Interviewer: How does a nanobody grip a helical surface where greasy side chains lie beside charged and polar ones? That is the problem posed by this STAS domain-containing protein from Ignavibacteria.

The target sequence is: MSEDFTIISELNNNILVLKTNGYINNTGGEKIAQEFSKHQDSVKKVVIDLEKSNVVNSIGISYLLEIVESLNESGGKLFFTNLDPTIEKTFQIMGIFQFAEKTDSIDSVVG

The starting nanobody is: EVQLQASGGGLVQPGGSLRLSCAASGIRSKHYMMSWYRQAPGKQREVVATILKSAIARYQDSVEGRFTISRDMAKNTVYLQMNSLKPEDTAVYFCNARIFEGPFDDYWGQGTQVTVSS

In silico complex, binder last:
């Protein structure tokens, strides 16, 4: 029983949706990156749904930046939705929103 | 210890160009971003441009198309090429390294003054 962090991936209209549950630290960030890597050649838009992830650290953020760099290399984009206010403030302070966007819904990303 | 040495500021006429340099040492993390910030008198410090290790860059709207951030990995140096300078670009410019290894860590170089005046 080694996993407290879980991730559900869904492919919807060429958008990869990653629904995370748990702490986005070294372990959580790595699992997000691994799940992204399974699809990275087939998608340009990724949405990370943070409804069940309300804590992040800087190492976790570094894994999110790796996804940003991969997506930008192919002309793609990373989005976040359902951010806890604390997470949103942290992302703003750390500069994540210079490279990724918030979205209110997956439908607004389809396009 | 992380150290950043910024240079290249000066006085130029509107429409002129300057190139800022930021020599970095002591960064041991593989995950960091480098930025140029500026602070005009009486204003808050604001980000001008940011570059990731893969060289992907982002710019403040007011400088996009005029400024270019770049890096030389062999020299551990980040540059800001500033073209078509305007009086509103007058500020002290600061180099920043943001390192993602533990508690959030920002490192700052000393400022270099850029003055755009006719």
């Amino acid at each position: 029983m080694s996993e407290d962090f879980t991730i559900i991936s869904e492919l919807n209209n060429n958008i990869l949706v990653l629904k995370t549950n748990g702490y986005i630290n070294n372990t959580g960030g790595e699992k997000i990156a691994q799940e992204f890597s399974k699809h990275q050649d087939s998608v340009k838009k990724v949405v990370i749904d943070l409804e069940k992830s309300n804590v992040v650290n800087s190492i976790g953020i570094s894994y999110l930046l790796e996804i940003v760099e991969s997506l930008n290399e192919s002309g793609g984009k990373l989005f976040f939705t359902n951010l806890d206010p604390t997470i949103e403030k942290t992302f703003q302070i750390m500069g994540i929103f210079q490279f990724a966007e918030k979205t209110d819904s997956i439908d607004s990303v389809v396009g | 210890e992380v150290q950043l040495q910024a240079s290249g500021g000066g006085l130029v006429q509107p429409g002129g160009s300057l190139r800022l340099s930021c020599a970095a040492s002591g960064i041991r993390s593989k995950h960091y971003m480098m930025s140029w910030y500026r602070q005009a008198p009486g204003k808050q410090r604001e980000v001008v441009a940011t570059i990731l290790k893969s060289a992907i860059a982002r710019y403040q709207d007011s400088v996009e198309g005029r400024f270019t951030i770049s890096r030389d990995m062999a020299k551990n140096t980040v540059y800001l090429q500033m073209n078509s300078l305007k009086p509103e670009d007058t500020a002290v410019y600061f180099c920043n390294a943001r390192i993602f290894e533990g508690p959030f860590d920002d490192y700052w170089g000393q400022g270099t003054q850029v003055t755009v005046s006719s």

Designer: The structures and binding effects we discuss all come from computational prediction, with no laboratory measurement behind them. Numbering runs sequentially along each chain, without an antibody scheme. Substitutions are always in the binder, and each variant is compared with the parent sequence, the best design so far.

Interviewer: What about aspartate in place of Glu101, a CDR3 residue that grazes target Ser58 and Ile59?

Designer: It is predicted to be neutral. Aspartate grazes the same pair, and binder Phe104 gains contact with target Ser58. Side-chain length seems to matter little here.

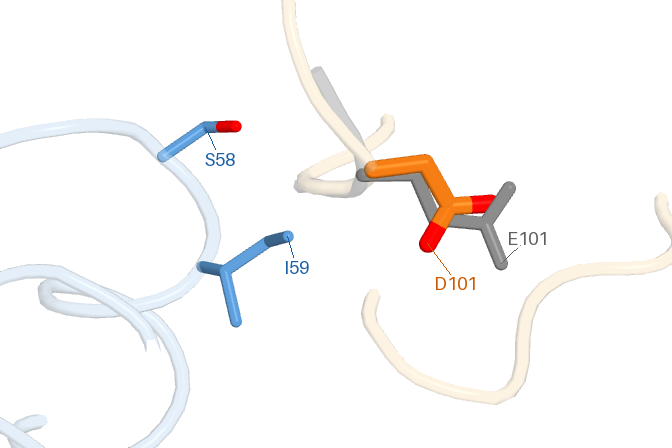
Aspartate in place of Glu101 near target Ser58 and Ile59, with the old side chain gray, the new one orange and target residues blue. These views use one predicted model apiece and draw its polar contacts as dashes; the discussion ignores those that don't recur across predictions.

Interviewer: Take asparagine in place of Ser54, leucine in place of Arg98 and glutamine in place of Glu101 together. In CDR2, Ser54 hydrogen-bonds to target Glu69, while in CDR3, Arg98 bonds to the target backbone at Ile93 and Met94.

Designer: That variant is a poorer predicted binder. Asn54 bonds to target Glu73 instead, Leu98 only rests against target Met94, and Gln101 stays peripheral. The lost hydrogen bonds may be responsible, but no single substitution can be blamed.

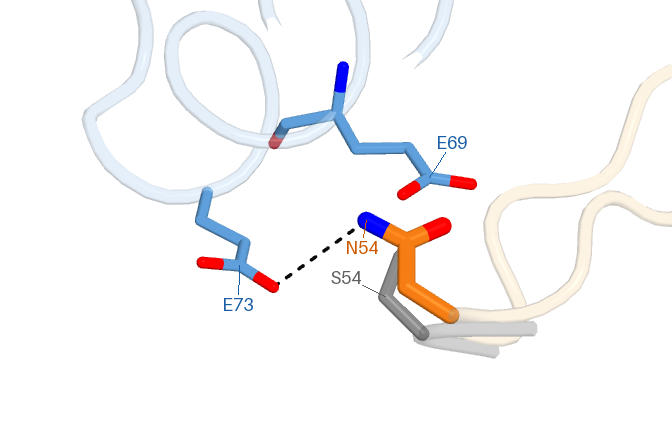
Asparagine in place of Ser54, with target Glu69 and Glu73.

Interviewer: And valine in place of Phe100? That CDR3 ring lies against target Ser58, Ile61, Ser62, Leu65 and Met94.

Designer: It is predicted to be strongly deleterious, and no reliable bound arrangement emerges. Valine is probably too small to cover the patch that the ring spans.

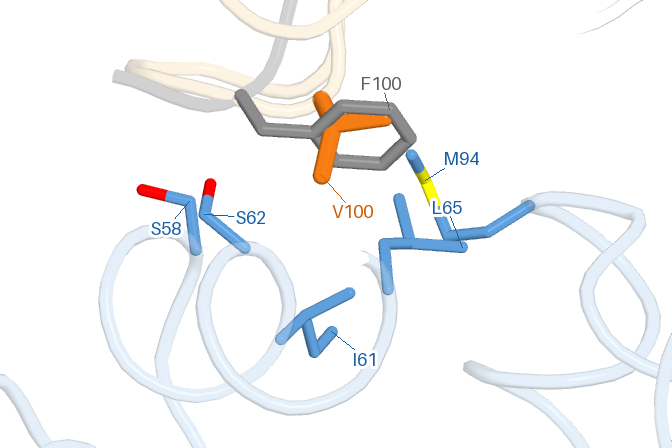
Valine in place of Phe100, with target Ser58, Ile61, Ser62, Leu65 and Met94.

Interviewer: Binder Arg58, in CDR2, hydrogen-bonds to target Asn72 and the Gln98 backbone, touches Phe99, and sits near the like charge of Lys77. What does glutamine in its place do?

Designer: Predicted binding is essentially unchanged. Glutamine keeps only the contact with target Phe99, so relief from repulsion may offset the lost bonds.

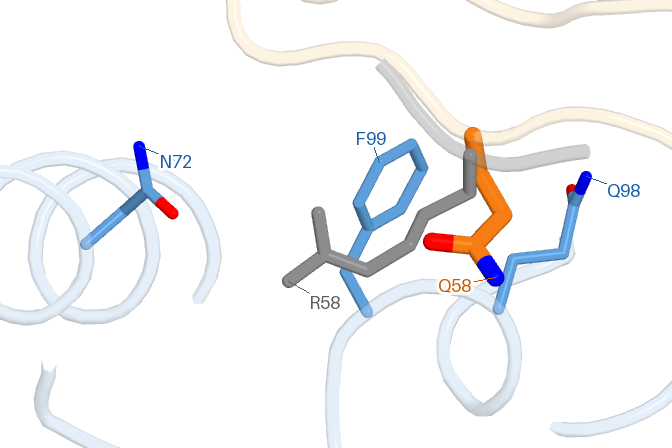
Glutamine in place of Arg58, with target Asn72, Gln98 and Phe99.

Interviewer: How about lysine in place of Pro103, which brushes target Ser58 from CDR3?

Designer: The prediction is deleterious. The new backbone bonds to target Ser58, but binder Arg98 loses its hydrogen bond to target Met94. Proline's rigidity may help shape the loop.

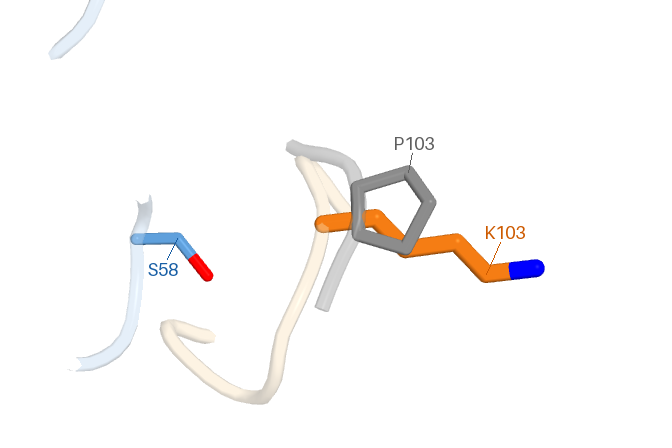
Lysine in place of Pro103, with target Ser58.

Interviewer: Suppose we have glycine in place of Arg58, the residue reaching target Asn72, Gln98 and Phe99?

Designer: This is a better predicted binder and becomes the parent sequence. Glycine hardly meets the target, but binder Tyr37 now bonds to the target's Ile93 backbone, binder Val47 meets target Gly95, and binder Met33 reaches target Met94. Binder His31 loses its hold on target Ser62 and Glu66. Since glutamine also removes the charge without a gain, I infer that the extra room lets the framework settle closer.

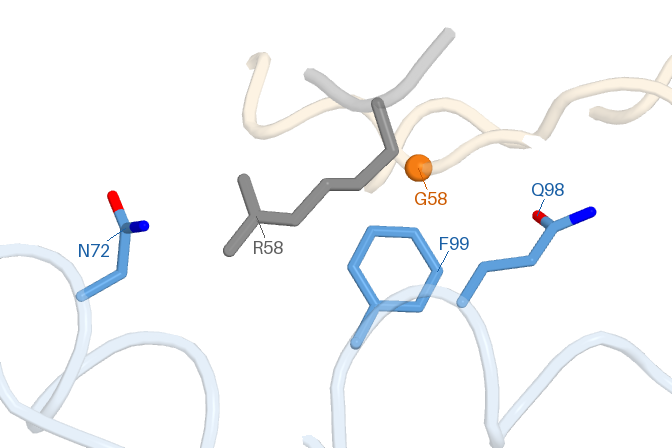
Glycine in place of Arg58, with target Asn72, Gln98 and Phe99.

Interviewer: What of phenylalanine in place of Met33, the CDR1 residue now against target Met94?

Designer: Predicted binding is much poorer, and the complex has no dependable pose. A rigid ring may not fit where flexible methionine does.

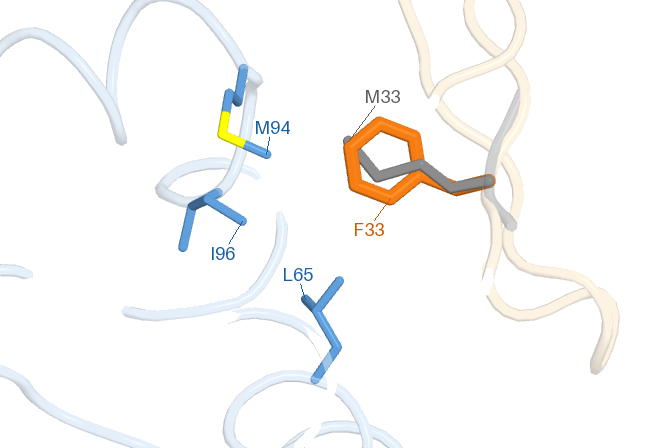
Phenylalanine in place of Met33, laid onto the parent's pose, with target Leu65, Met94 and Ile96.

Interviewer: In CDR2, Ile56 contacts target Glu69, Asn72 and Phe99. How does arginine in its place fare?

Designer: It comes out neutral in the prediction. Arginine keeps the Asn72 and Phe99 contacts, perhaps through its hydrocarbon stem, but forms no salt bridge. Meanwhile binder Asp105 gains a hydrogen bond to target Ser58, and binder Phe104 loses contact there.

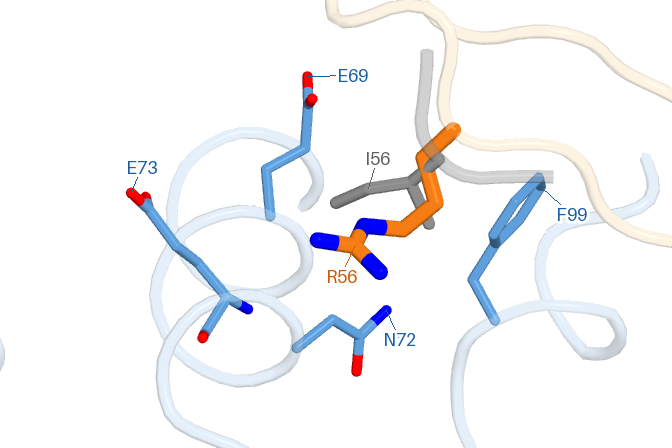
Arginine in place of Ile56, with target Glu69, Asn72, Glu73 and Phe99.

Interviewer: And leucine in place of Ile56, among those same neighbours?

Designer: That is predicted to be beneficial, and it joins Gly58 in the parent sequence. Leucine touches target Asn72 and Phe99 just as arginine does, so the contacts alone don't explain the gain. Its shape may simply fit better.

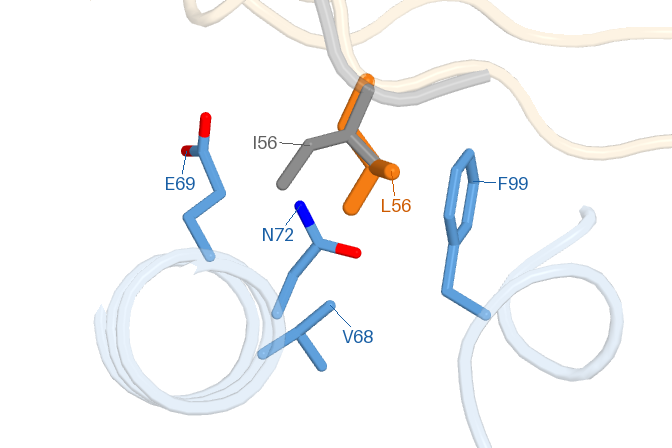
Leucine in place of Ile56, with target Val68, Glu69, Asn72 and Phe99.

Interviewer: What happens with glutamine in place of Tyr59, a CDR2 residue that only skims target Gln98?

Designer: The variant is a far poorer predicted binder, despite a new backbone hydrogen bond to that residue. The contacts don't account for this, though tyrosine may support the nanobody's own structure.

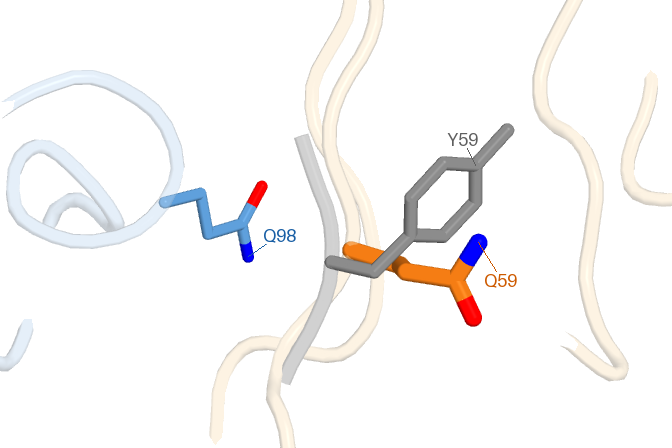
Glutamine in place of Tyr59, with target Gln98.

Interviewer: Consider arginine in place of Gly58, lysine in place of Arg98 and glycine in place of Pro103. The old residues lie, respectively, near target Gln98 and Phe99, against Met94, and beside Ser58.

Designer: Together they are predicted to be deleterious. Arg58 presses on target Gln98 and Phe99, Lys98 keeps the Met94 contact, and the Gly103 backbone bonds to target Ser58. Binder His31 regains contact, but the contacts that Met33, Tyr37 and Val47 gained with Gly58 disappear. That fits the idea that position 58 needs room, although the other substitutions may contribute.

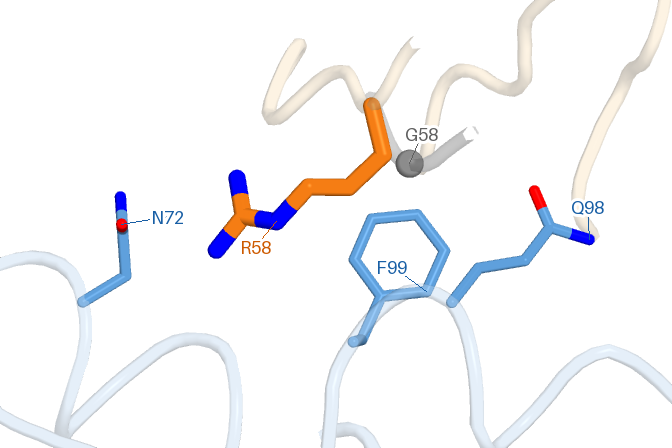
Arginine in place of Gly58, with target Asn72, Gln98 and Phe99.

Interviewer: What about threonine in place of Ser54, lysine in place of Tyr59 and lysine in place of Arg98? The old residues meet target Glu69, Gln98 and Met94, respectively.

Designer: This combination is predicted to be strongly deleterious. Thr54 keeps the side-chain bond to target Glu69 but loses the backbone one, Lys59 pairs backbones with target Gln98, and Lys98 stays on target Met94. Binder Lys53 loses its salt bridge to target Glu66, and binder Met33 leaves target Met94. Losing Tyr59 is a plausible cause, given the glutamine variant, but it isn't isolated here.

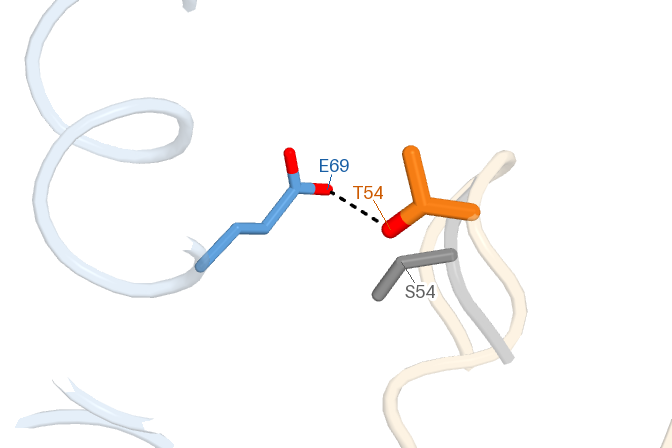
Threonine in place of Ser54, with target Glu69.

Interviewer: Now take arginine in place of His31, glutamate in place of Gly102 and glutamate in place of Asp106. In CDR1, His31 just reaches target Glu66. In CDR3, the Gly102 backbone bonds to target Ser58, and Asp106 has no stable contact.

Designer: The result is a better predicted binder, and all three enter the parent sequence. Arg31 forms a salt bridge with target Glu66 and a hydrogen bond to Ser62, while neither new glutamate engages the target consistently. The long, positive arginine is the likeliest contributor, though the gain belongs to the set.

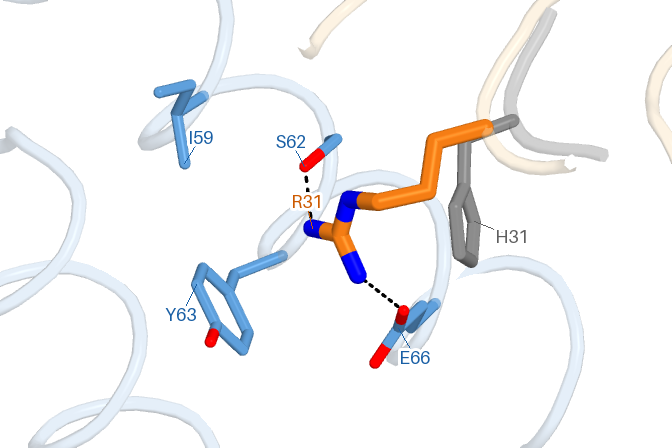
Arginine in place of His31, with target Ile59, Ser62, Tyr63 and Glu66.

Interviewer: Thr50, in CDR2, hydrogen-bonds to target Gln98 and touches Phe99. What does isoleucine in its place do?

Designer: It is predicted to be highly deleterious. Isoleucine touches target Gly95, Gln98 and Phe99, but the hydrogen bonds from this position vanish, as does binder Val47's contact with Gly95. New bonds from binder Tyr59 to target Gln98 and binder Glu102 to target Asn57 don't compensate. The small, hydroxyl-bearing side chain appears important.

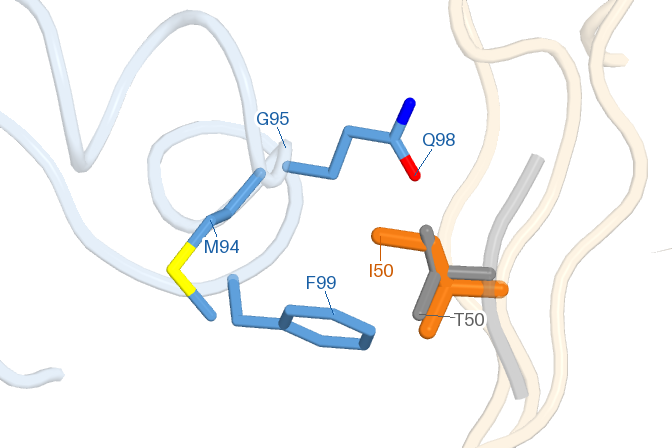
Isoleucine in place of Thr50, with target Met94, Gly95, Gln98 and Phe99.

Interviewer: And serine in place of Asp105, which hydrogen-bonds to target Ser58 from CDR3?

Designer: The predicted effect is neutral. Serine makes no lasting contact, which suggests that this bond adds little, perhaps because water can replace it.

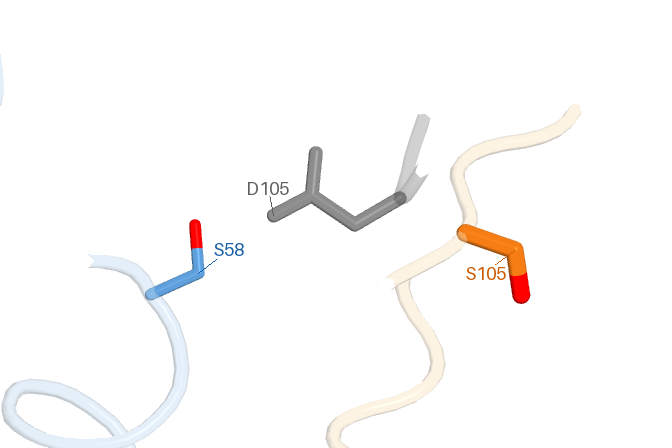
Serine in place of Asp105, with target Ser58.

Interviewer: How about alanine in place of Leu52, the CDR2 residue against target Leu65, Glu69 and Phe99?

Designer: That is a much poorer predicted binder. Alanine retains only the Glu69 contact, probably leaving a gap over the two hydrophobic residues. New hydrogen bonds from binder Val48, Glu101 and Glu102 don't make up for it.

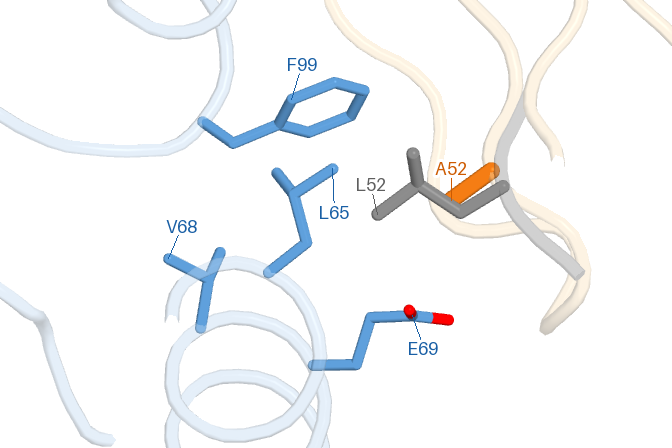
Alanine in place of Leu52, with target Leu65, Val68, Glu69 and Phe99.

Interviewer: Which design comes out best overall?

Designer: The one carrying Arg31, Leu56, Gly58, Glu102 and Glu106. It is a far better predicted binder than the start, with a confidently modelled interface.

Its sequence is: EVQLQASGGGLVQPGGSLRLSCAASGIRSKRYMMSWYRQAPGKQREVVATILKSALAGYQDSVEGRFTISRDMAKNTVYLQMNSLKPEDTAVYFCNARIFEEPFDEYWGQGTQVTVSS

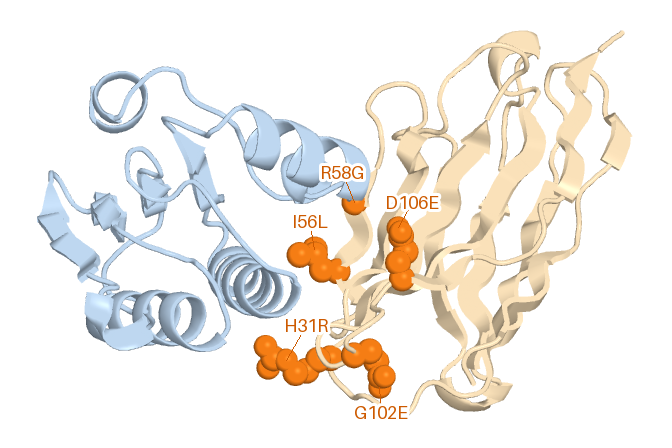
The whole final complex, with the target pale blue, the binder pale orange and side chains that differ from the start as orange spheres.

Interviewer: So what does this target want from a binder?

Designer: The predictions favor well-fitted hydrophobic cover for target Leu65, Met94 and Phe99, supplied by an aromatic ring at binder position 100, leucines at 52 and 56, and flexible methionine at 33. Around that, they favor small hydroxyl-bearing residues, binder Thr50 for target Gln98 and binder Ser54 for target Glu69, and probably positive charge from binder Arg31 and Lys53 facing target Glu66. Glycine at binder position 58 appears to let framework Tyr37 and Val47 reach the target.

They argue against shrinking binder Phe100 or Leu52, putting a ring at 33 or a larger nonpolar residue at 50, and replacing Tyr59 or Pro103, however slight their contacts. Binder positions 101 and 105 look more tolerant, and an extra hydrogen bond at the rim does not by itself improve predicted binding.